# Shaping a nanobody against a bacterial oxidoreductase

How can one binder satisfy a surface that mixes small alanines, larger hydrophobic side chains, polar groups and acidic residues? Covering nonpolar surface is generally favorable, but a polar group stripped of water needs a new partner. This site on a probable bacterial oxidoreductase, built mostly from loops, poses that problem to a 118-residue nanobody.

Target sequence: MPKTILITGATDGIGLLTAKTLAAEGHQVLLHGRSADKLEAAAAEVGGNPETYRADLSDLSAAASFAEEVRARHDRLDVMINNAGVLKAPQTRTEAGLDLRFVVNTLAPYVLTQELLPILAKDGRVVNLSSAAQAPVDLAALRGERSLGDMDAYAQSKLAITIWTQELARAHPEGPVFVAVNPGSLLASKMVKEGFGVAGNDLSIGADILTRAALSEEFAGASGRYFDNDSGRFAPPNGATSDPDHVAEVMAAIRALTDTAAGTAR

Starting nanobody: EVQLVESGGGLVQPGGSLRLSCAASGFTIRSYLMSWVRQAPGKGLEWIGRIFNEENISYNPSLQSLVTISRDNSKNTLYLQMNSLRAEDTATYYCARLDPPEFYFEYWGQGTTVTVSS

Here is the predicted structure of the unmutated complex.
Amino acid sequence: MPKTILITGATDGIGLLTAKTLAAEGHQVLLHGRSADKLEAAAAEVGGNPETYRADLSDLSAAASFAEEVRARHDRLDVMINNAGVLKAPQTRTEAGLDLRFVVNTLAPYVLTQELLPILAKDGRVVNLSSAAQAPVDLAALRGERSLGDMDAYAQSKLAITIWTQELARAHPEGPVFVAVNPGSLLASKMVKEGFGVAGNDLSIGADILTRAALSEEFAGASGRYFDNDSGRFAPPNGATSDPDHVAEVMAAIRALTDTAAGTAR
Amino acid sequence: EVQLVESGGGLVQPGGSLRLSCAASGFTIRSYLMSWVRQAPGKGLEWIGRIFNEENISYNPSLQSLVTISRDNSKNTLYLQMNSLRAEDTATYYCARLDPPEFYFEYWGQGTTVTVSS
């Protein structure tokens, strides 16, 4: 059955390859990117004149408007893949004074997911890109009150999205599925599979796991869980996800930071 | 300059144990994803496992019962404990640093050779 599938960060890398794979299988793929030129090129590679959505996810108001645009065109969304992410950038503070890694990797996906939830099918799925790099969240850093180095900010942002993945799954037991995926150290997976020396990444490994998370029976019961593609199995995330005080503080901060964005969009 | 230097290899009897070390310089291992890989003679590389911190350790499922990855952040050193070694564990063992989202070995050492033989 053809599905309607939204992919953020779909203009290059794993996102683009996943989009091409899903479109080739007959699904309706909605492409998101921040660059108009790259989005046009990605649409051409995907073929079939896919819908495109341009939004800068460093701006939570833009994320909310993007979700509204999707709702305006679609009554039903089967799969949402929150693939867009950032580690390094020339500017790591947004205009709102927040850390770019938290905004793009954690908060914008949360805004998109909350705004799109009314059209997400109950048998549908939200696939969130997590990471092997996860660390407890510094609440002051999340609120923009403390600076972090690139790896610390990245790891904390990926734990934060893993936390809200499990908490939304808990809040929505009848669906959709909310699953966090570490697409893996693609080089490690490539080494195991192909037996190379040190080589560049193989995007097909990442696209394979995102496709499986989106569509396969393997993930039908995966709500609230974390998949580690390095080991090829569901696995425990960082232990802070089981600390109820930490989870509550992180969720409260995410809600406070994203409520302002939703209010601004009015 | 980022450097990784493996040590602790050598000849070991079947059933024996060995601990490998990886001394890192030019960066702080506490803040990076670190991996162990190996290459048996005439074979390709095989991923052993990776660590980001003590709560985020993952292993190749086929090796999980034989190996333990740990680190000592005060010495900036990564360890691989191997137990119940067999002839098929004969390999050159490498440590590496992985930088997400690039997800490839940007920095790795020269390796240390382990030979398991009677």

All structures and binding outcomes here are computed, and none has been checked by experiment. Residues are numbered sequentially along each chain, without an antibody numbering scheme. Each round modifies the current lead, initially the starting nanobody, and is judged against it.

## Round 1: L33→W + R50→A

Problem: What follows from enlarging the binder's L33 in CDR1 to tryptophan while trimming R50 in CDR2 to alanine?

Solution: The variant is a far poorer predicted binder and is dropped. In the lead, both residues touch target A132, and R50 forms salt bridges with target D228 and D230. The variant cannot be placed reliably on the target. Lost charge pairing and crowding by tryptophan are both plausible causes, but this round cannot separate them.

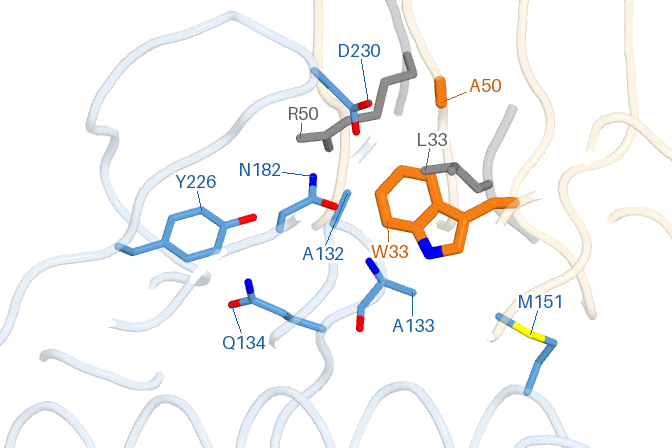
L33→W + R50→A, with old side chains gray, new ones orange, and target residues including A132, A133 and D230 blue. Each close-up shows one of several predicted models, with close polar atoms joined by dashes; the text goes by what most predictions agree on, which may be fewer bonds.

## Round 2: F103→H

Problem: How does histidine compare with phenylalanine at this CDR3 position?

Solution: The modelled interface improves, and F103→H is carried forward. F103 rests against target S185, whereas H103 meets target S131 and hydrogen-bonds to both S131 and N182. A ring with polar nitrogens appears to suit these neighbors. The whole pose also shifts: binder L33 reaches target A133 and binder V37 reaches target L187, while binder L45 leaves target M191 and G197. The benefit may therefore extend beyond the new hydrogen bonds.

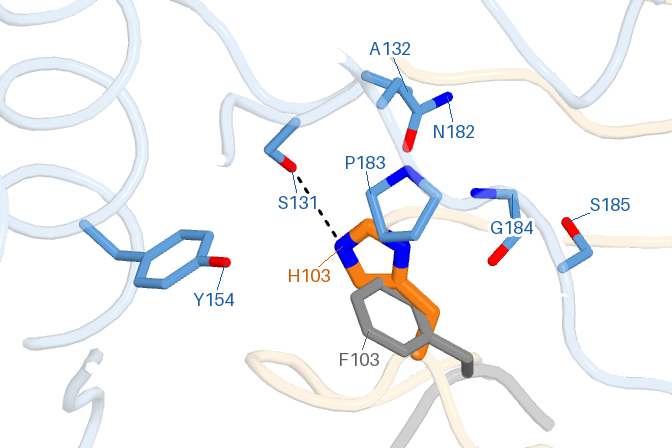
F103→H beside target S131, N182 and S185.

## Round 3: S31→D + E102→R

Problem: What happens when CDR1 gains an acid and a CDR3 acid becomes arginine?

Solution: The calculation favors the pair, and both substitutions join the current lead. Binder E102 hydrogen-bonds to the backbone of target I14 but lies near the like charge of target D12. R102 removes that repulsion and makes a backbone hydrogen bond to target N201. Binder position 31 only grazes target M151 before and after. Charge relief is the likelier explanation, although neither substitution is tested alone.

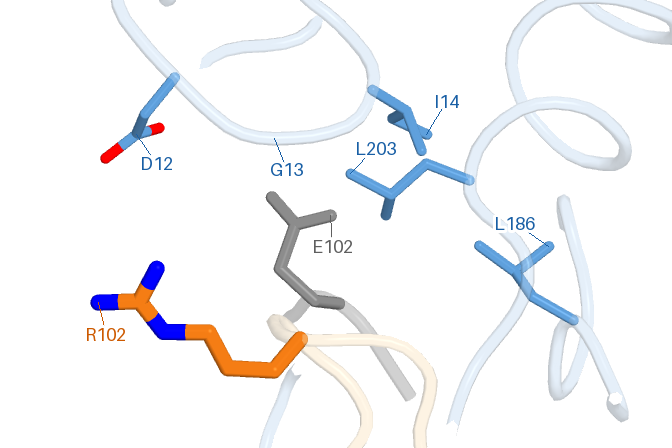
E102→R near target D12, G13 and I14.

## Round 4: H103→M

Problem: What is the effect of a flexible methionine in place of the CDR3 histidine?

Solution: The modelled interface deteriorates sharply, so H103 stays. In the current lead, H103 now lies against target I14, P183 and L186, with a backbone hydrogen bond to N201. Methionine retains only the P183 contact, and binder R102 also loses its bond to N201. Since histidine has outperformed both phenylalanine and methionine, its compact, polar ring seems to matter more than hydrophobicity.

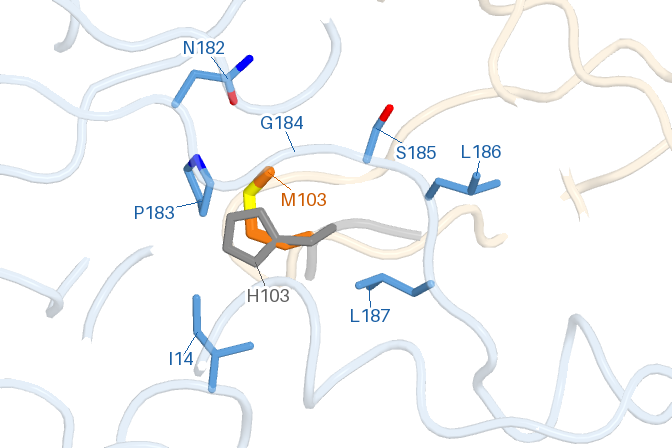
H103→M among target I14, P183 and L186.

## Round 5: S58→L

Problem: How does the design respond to leucine in place of this small CDR2 residue?

Solution: Predicted binding is essentially unchanged, and the lead keeps serine. Binder S58, which hydrogen-bonds to target D228 in the starting model, by now only brushes D228 and S231. Leucine makes fuller contact with S231, but a hydrocarbon probably gains little from such polar surroundings.

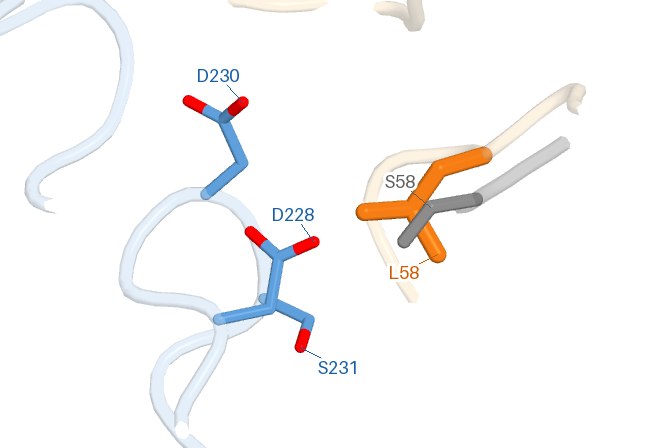
S58→L next to target D228, D230 and S231.

## Round 6: L33→S + R102→S

Problem: What comes of placing serine at both of these positions, in CDR1 and CDR3?

Solution: This pair is strongly disfavored by the calculation and is discarded. Binder L33 covers target A132 and A133, while serine scarcely reaches A132. Binder S102 loses the backbone bond to target N201 and only skims target L187. The pose shifts too, taking framework V37 and L45 away from L187. Uncovering the alanines may be costly, but either substitution could contribute.

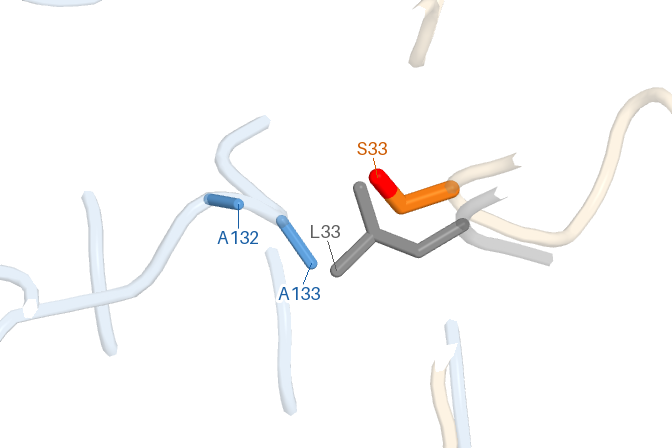
L33→S opposite target A132 and A133.

## Round 7: Y104→H

Problem: Does it matter whether this CDR3 ring is tyrosine or histidine?

Solution: The calculation finds little difference, and Y104 remains. Both rings lie against target N201, suggesting that this contact does not depend on tyrosine's larger ring or its hydroxyl.

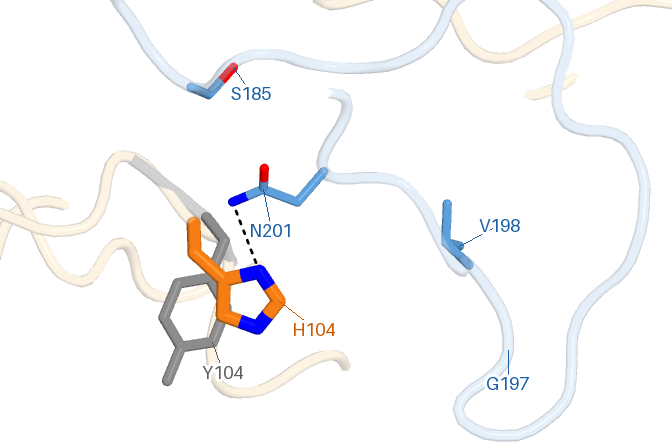
Y104→H with target V198 and N201.

## Round 8: P100→A

Problem: Proline restricts the backbone of CDR3, so what does exchanging it for alanine do?

Solution: The modelled interface holds about level, and the lead is unchanged. Binder P100 touches target M151 and Y154, and alanine keeps only Y154. The backbone bond from binder R102 to target N201 also disappears. That bond thus looks dispensable, and its loss alone is unlikely to explain rounds 4 and 6.

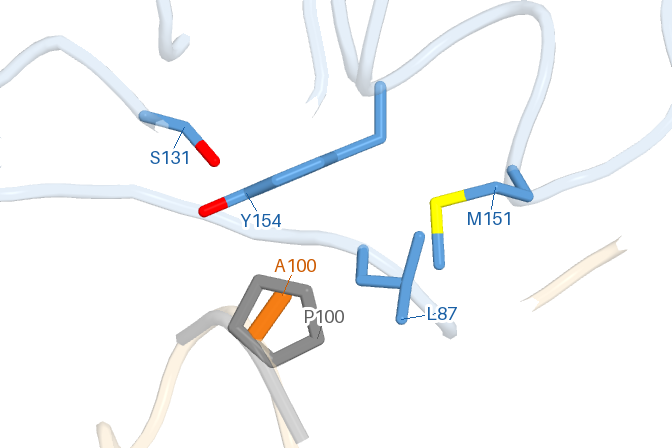
P100→A beside target M151 and Y154.

## Round 9: L33→M + Y104→R

Problem: How does the binder fare with methionine in CDR1 and arginine in place of the CDR3 tyrosine?

Solution: It becomes a much poorer predicted binder, and neither substitution is kept. Binder M33 still covers target A132 and A133, and binder R104 still meets target N201. These unchanged partners do not explain the decline, and it cannot be assigned to either substitution alone.

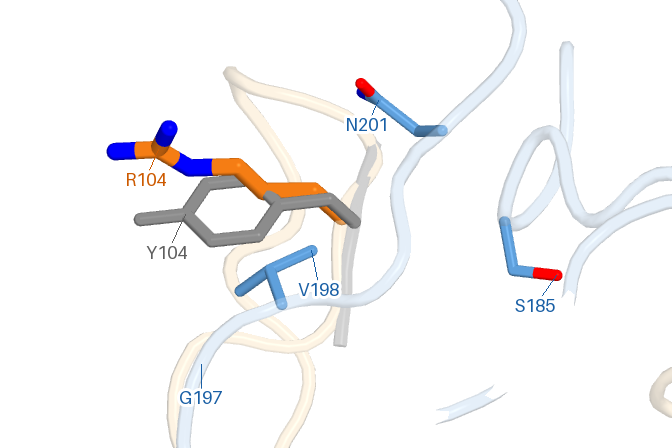
Y104→R near target G197, V198 and N201.

## Round 10: S58→N

Problem: What does a polar amide do at this CDR2 position?

Solution: Asparagine is neither favored nor disfavored, so serine stays. Where S58 lightly touches target D228 and S231, N58 only grazes D228. A new contact between binder Q110 and target F196 brings no evident benefit. With serine, leucine and asparagine all comparable, position 58 appears peripheral in this pose.

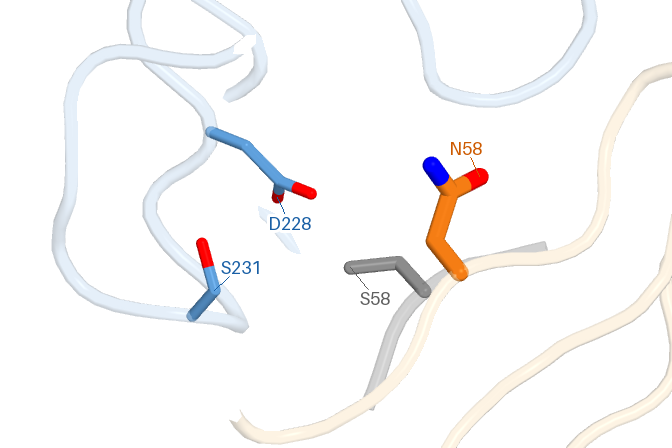
S58→N alongside target D228 and S231.

## Round 11: P100→T

Problem: How does branched, hydroxyl-bearing threonine compare with the CDR3 proline?

Solution: The two designs are comparable predicted binders, and proline is retained. Like alanine, threonine keeps target Y154 and gives up M151. Along the loop, binder P101 loses target Y154, R102 loses its bond to target N201, and H103 loses target I14. The loop apparently tolerates some loosening of these contacts.

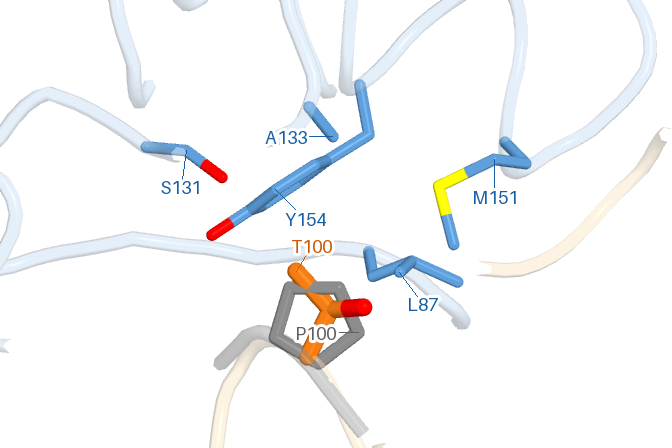
P100→T with target L87, M151 and Y154.

## Round 12: F52→R

Problem: What results when an aromatic CDR2 residue becomes arginine?

Solution: The calculation heavily disfavors the substitution, and F52 stays. Its ring sits against target A133, Q134, M151 and A155, a largely nonpolar patch. With arginine, no dependable bound arrangement emerges. A flexible, charged side chain probably fits this patch badly and is costly to remove from water.

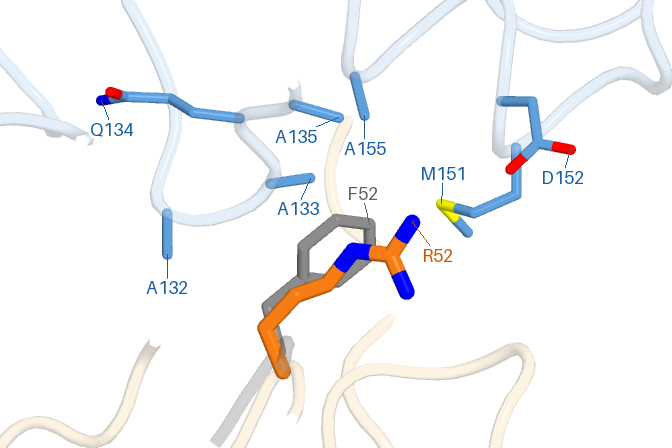
F52→R amid target A133, Q134, M151 and A155.

## Round 13: L98→E + R102→E

Problem: What is the effect of glutamate at both CDR3 positions, one of them a return to the starting residue?

Solution: The modelled interface deteriorates, and the current lead stands. Binder L98 rests on target S185, which E98 hardly reaches, while E102 again puts negative charge near target D12. Elsewhere, binder R50 loses its salt bridge to target D228, and binder H103 leaves target P183. New contacts, including a backbone bond from binder F105 to target N201, do not compensate. Renewed repulsion would agree with round 3, though L98→E may share responsibility.

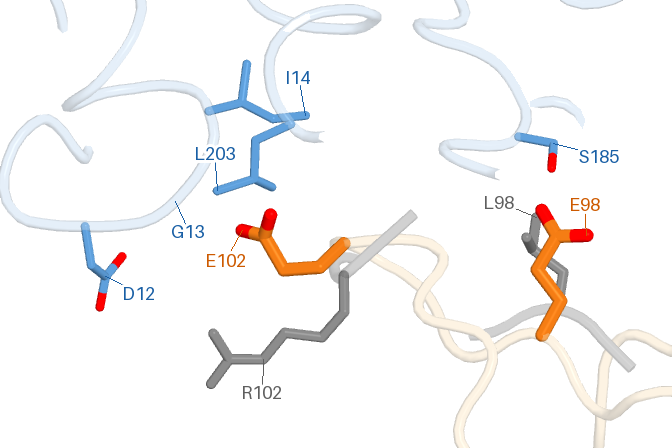
L98→E + R102→E near target D12, I14 and S185.

## Round 14: L33→I

Problem: Does moving the branch point of this CDR1 side chain matter?

Solution: Predicted binding stays about the same, and leucine is kept. Isoleucine covers the same target residues, A132 and A133, and binder W108 gains a contact with target V198. Either branched hydrocarbon seems adequate for the alanines.

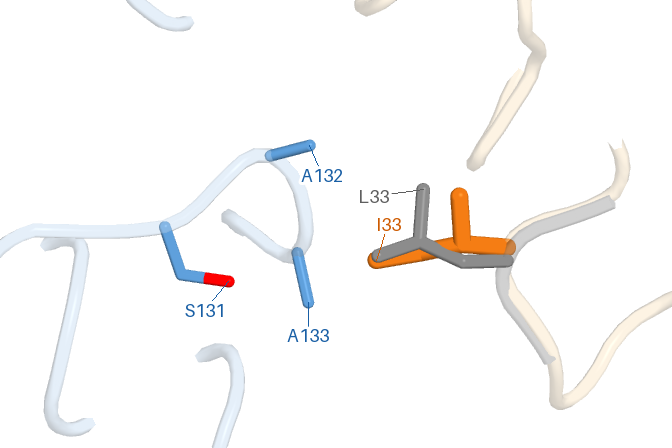
L33→I against target S131, A132 and A133.

## The resulting design

The best design carries S31→D + E102→R + F103→H. It is a far better predicted binder than the starting nanobody, and its interface is modelled with confidence.

Final sequence: EVQLVESGGGLVQPGGSLRLSCAASGFTIRDYLMSWVRQAPGKGLEWIGRIFNEENISYNPSLQSLVTISRDNSKNTLYLQMNSLRAEDTATYYCARLDPPRHYFEYWGQGTTVTVSS

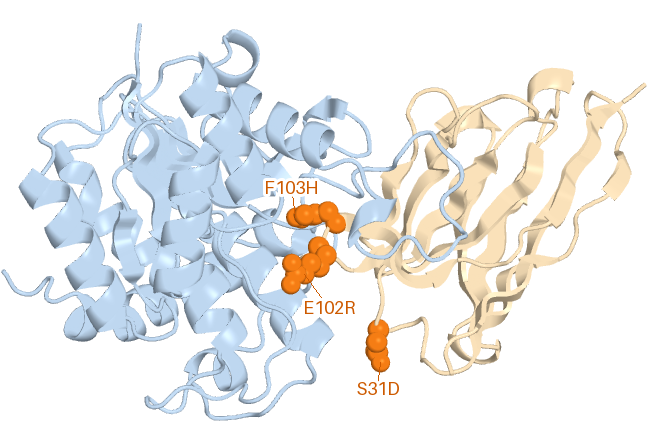
The final complex, with the target pale blue, the binder pale orange, and the side chains from S31→D + E102→R + F103→H as orange spheres.

## What this target wants from a binder

The predictions favor nonpolar cover for target A132, A133, M151 and A155, supplied by an aromatic F52 and by leucine or isoleucine at binder position 33. They also favor histidine at binder position 103, in the mixed surroundings of target I14, P183, L186 and N201. Positions 52 and 103 have the clearest support, because single substitutions there change the outcome.

Near the target's acids, the favored designs pair binder R50 with D228 and D230, and carry arginine at 102, where glutamate would approach D12. Both preferences are inferred from paired substitutions. Binder V37, L45, F105 and W108 surround target L187 in the final model, although their importance is untested. Binder positions 58, 100 and 104 accept the single substitutions tried without predicted gain.

The calculations argue against arginine at 52 and against a purely hydrophobic replacement at 103. More tentatively, they discourage removing R50, departing from a branched hydrocarbon at 33, placing arginine at 104, or putting acids at 98 and 102.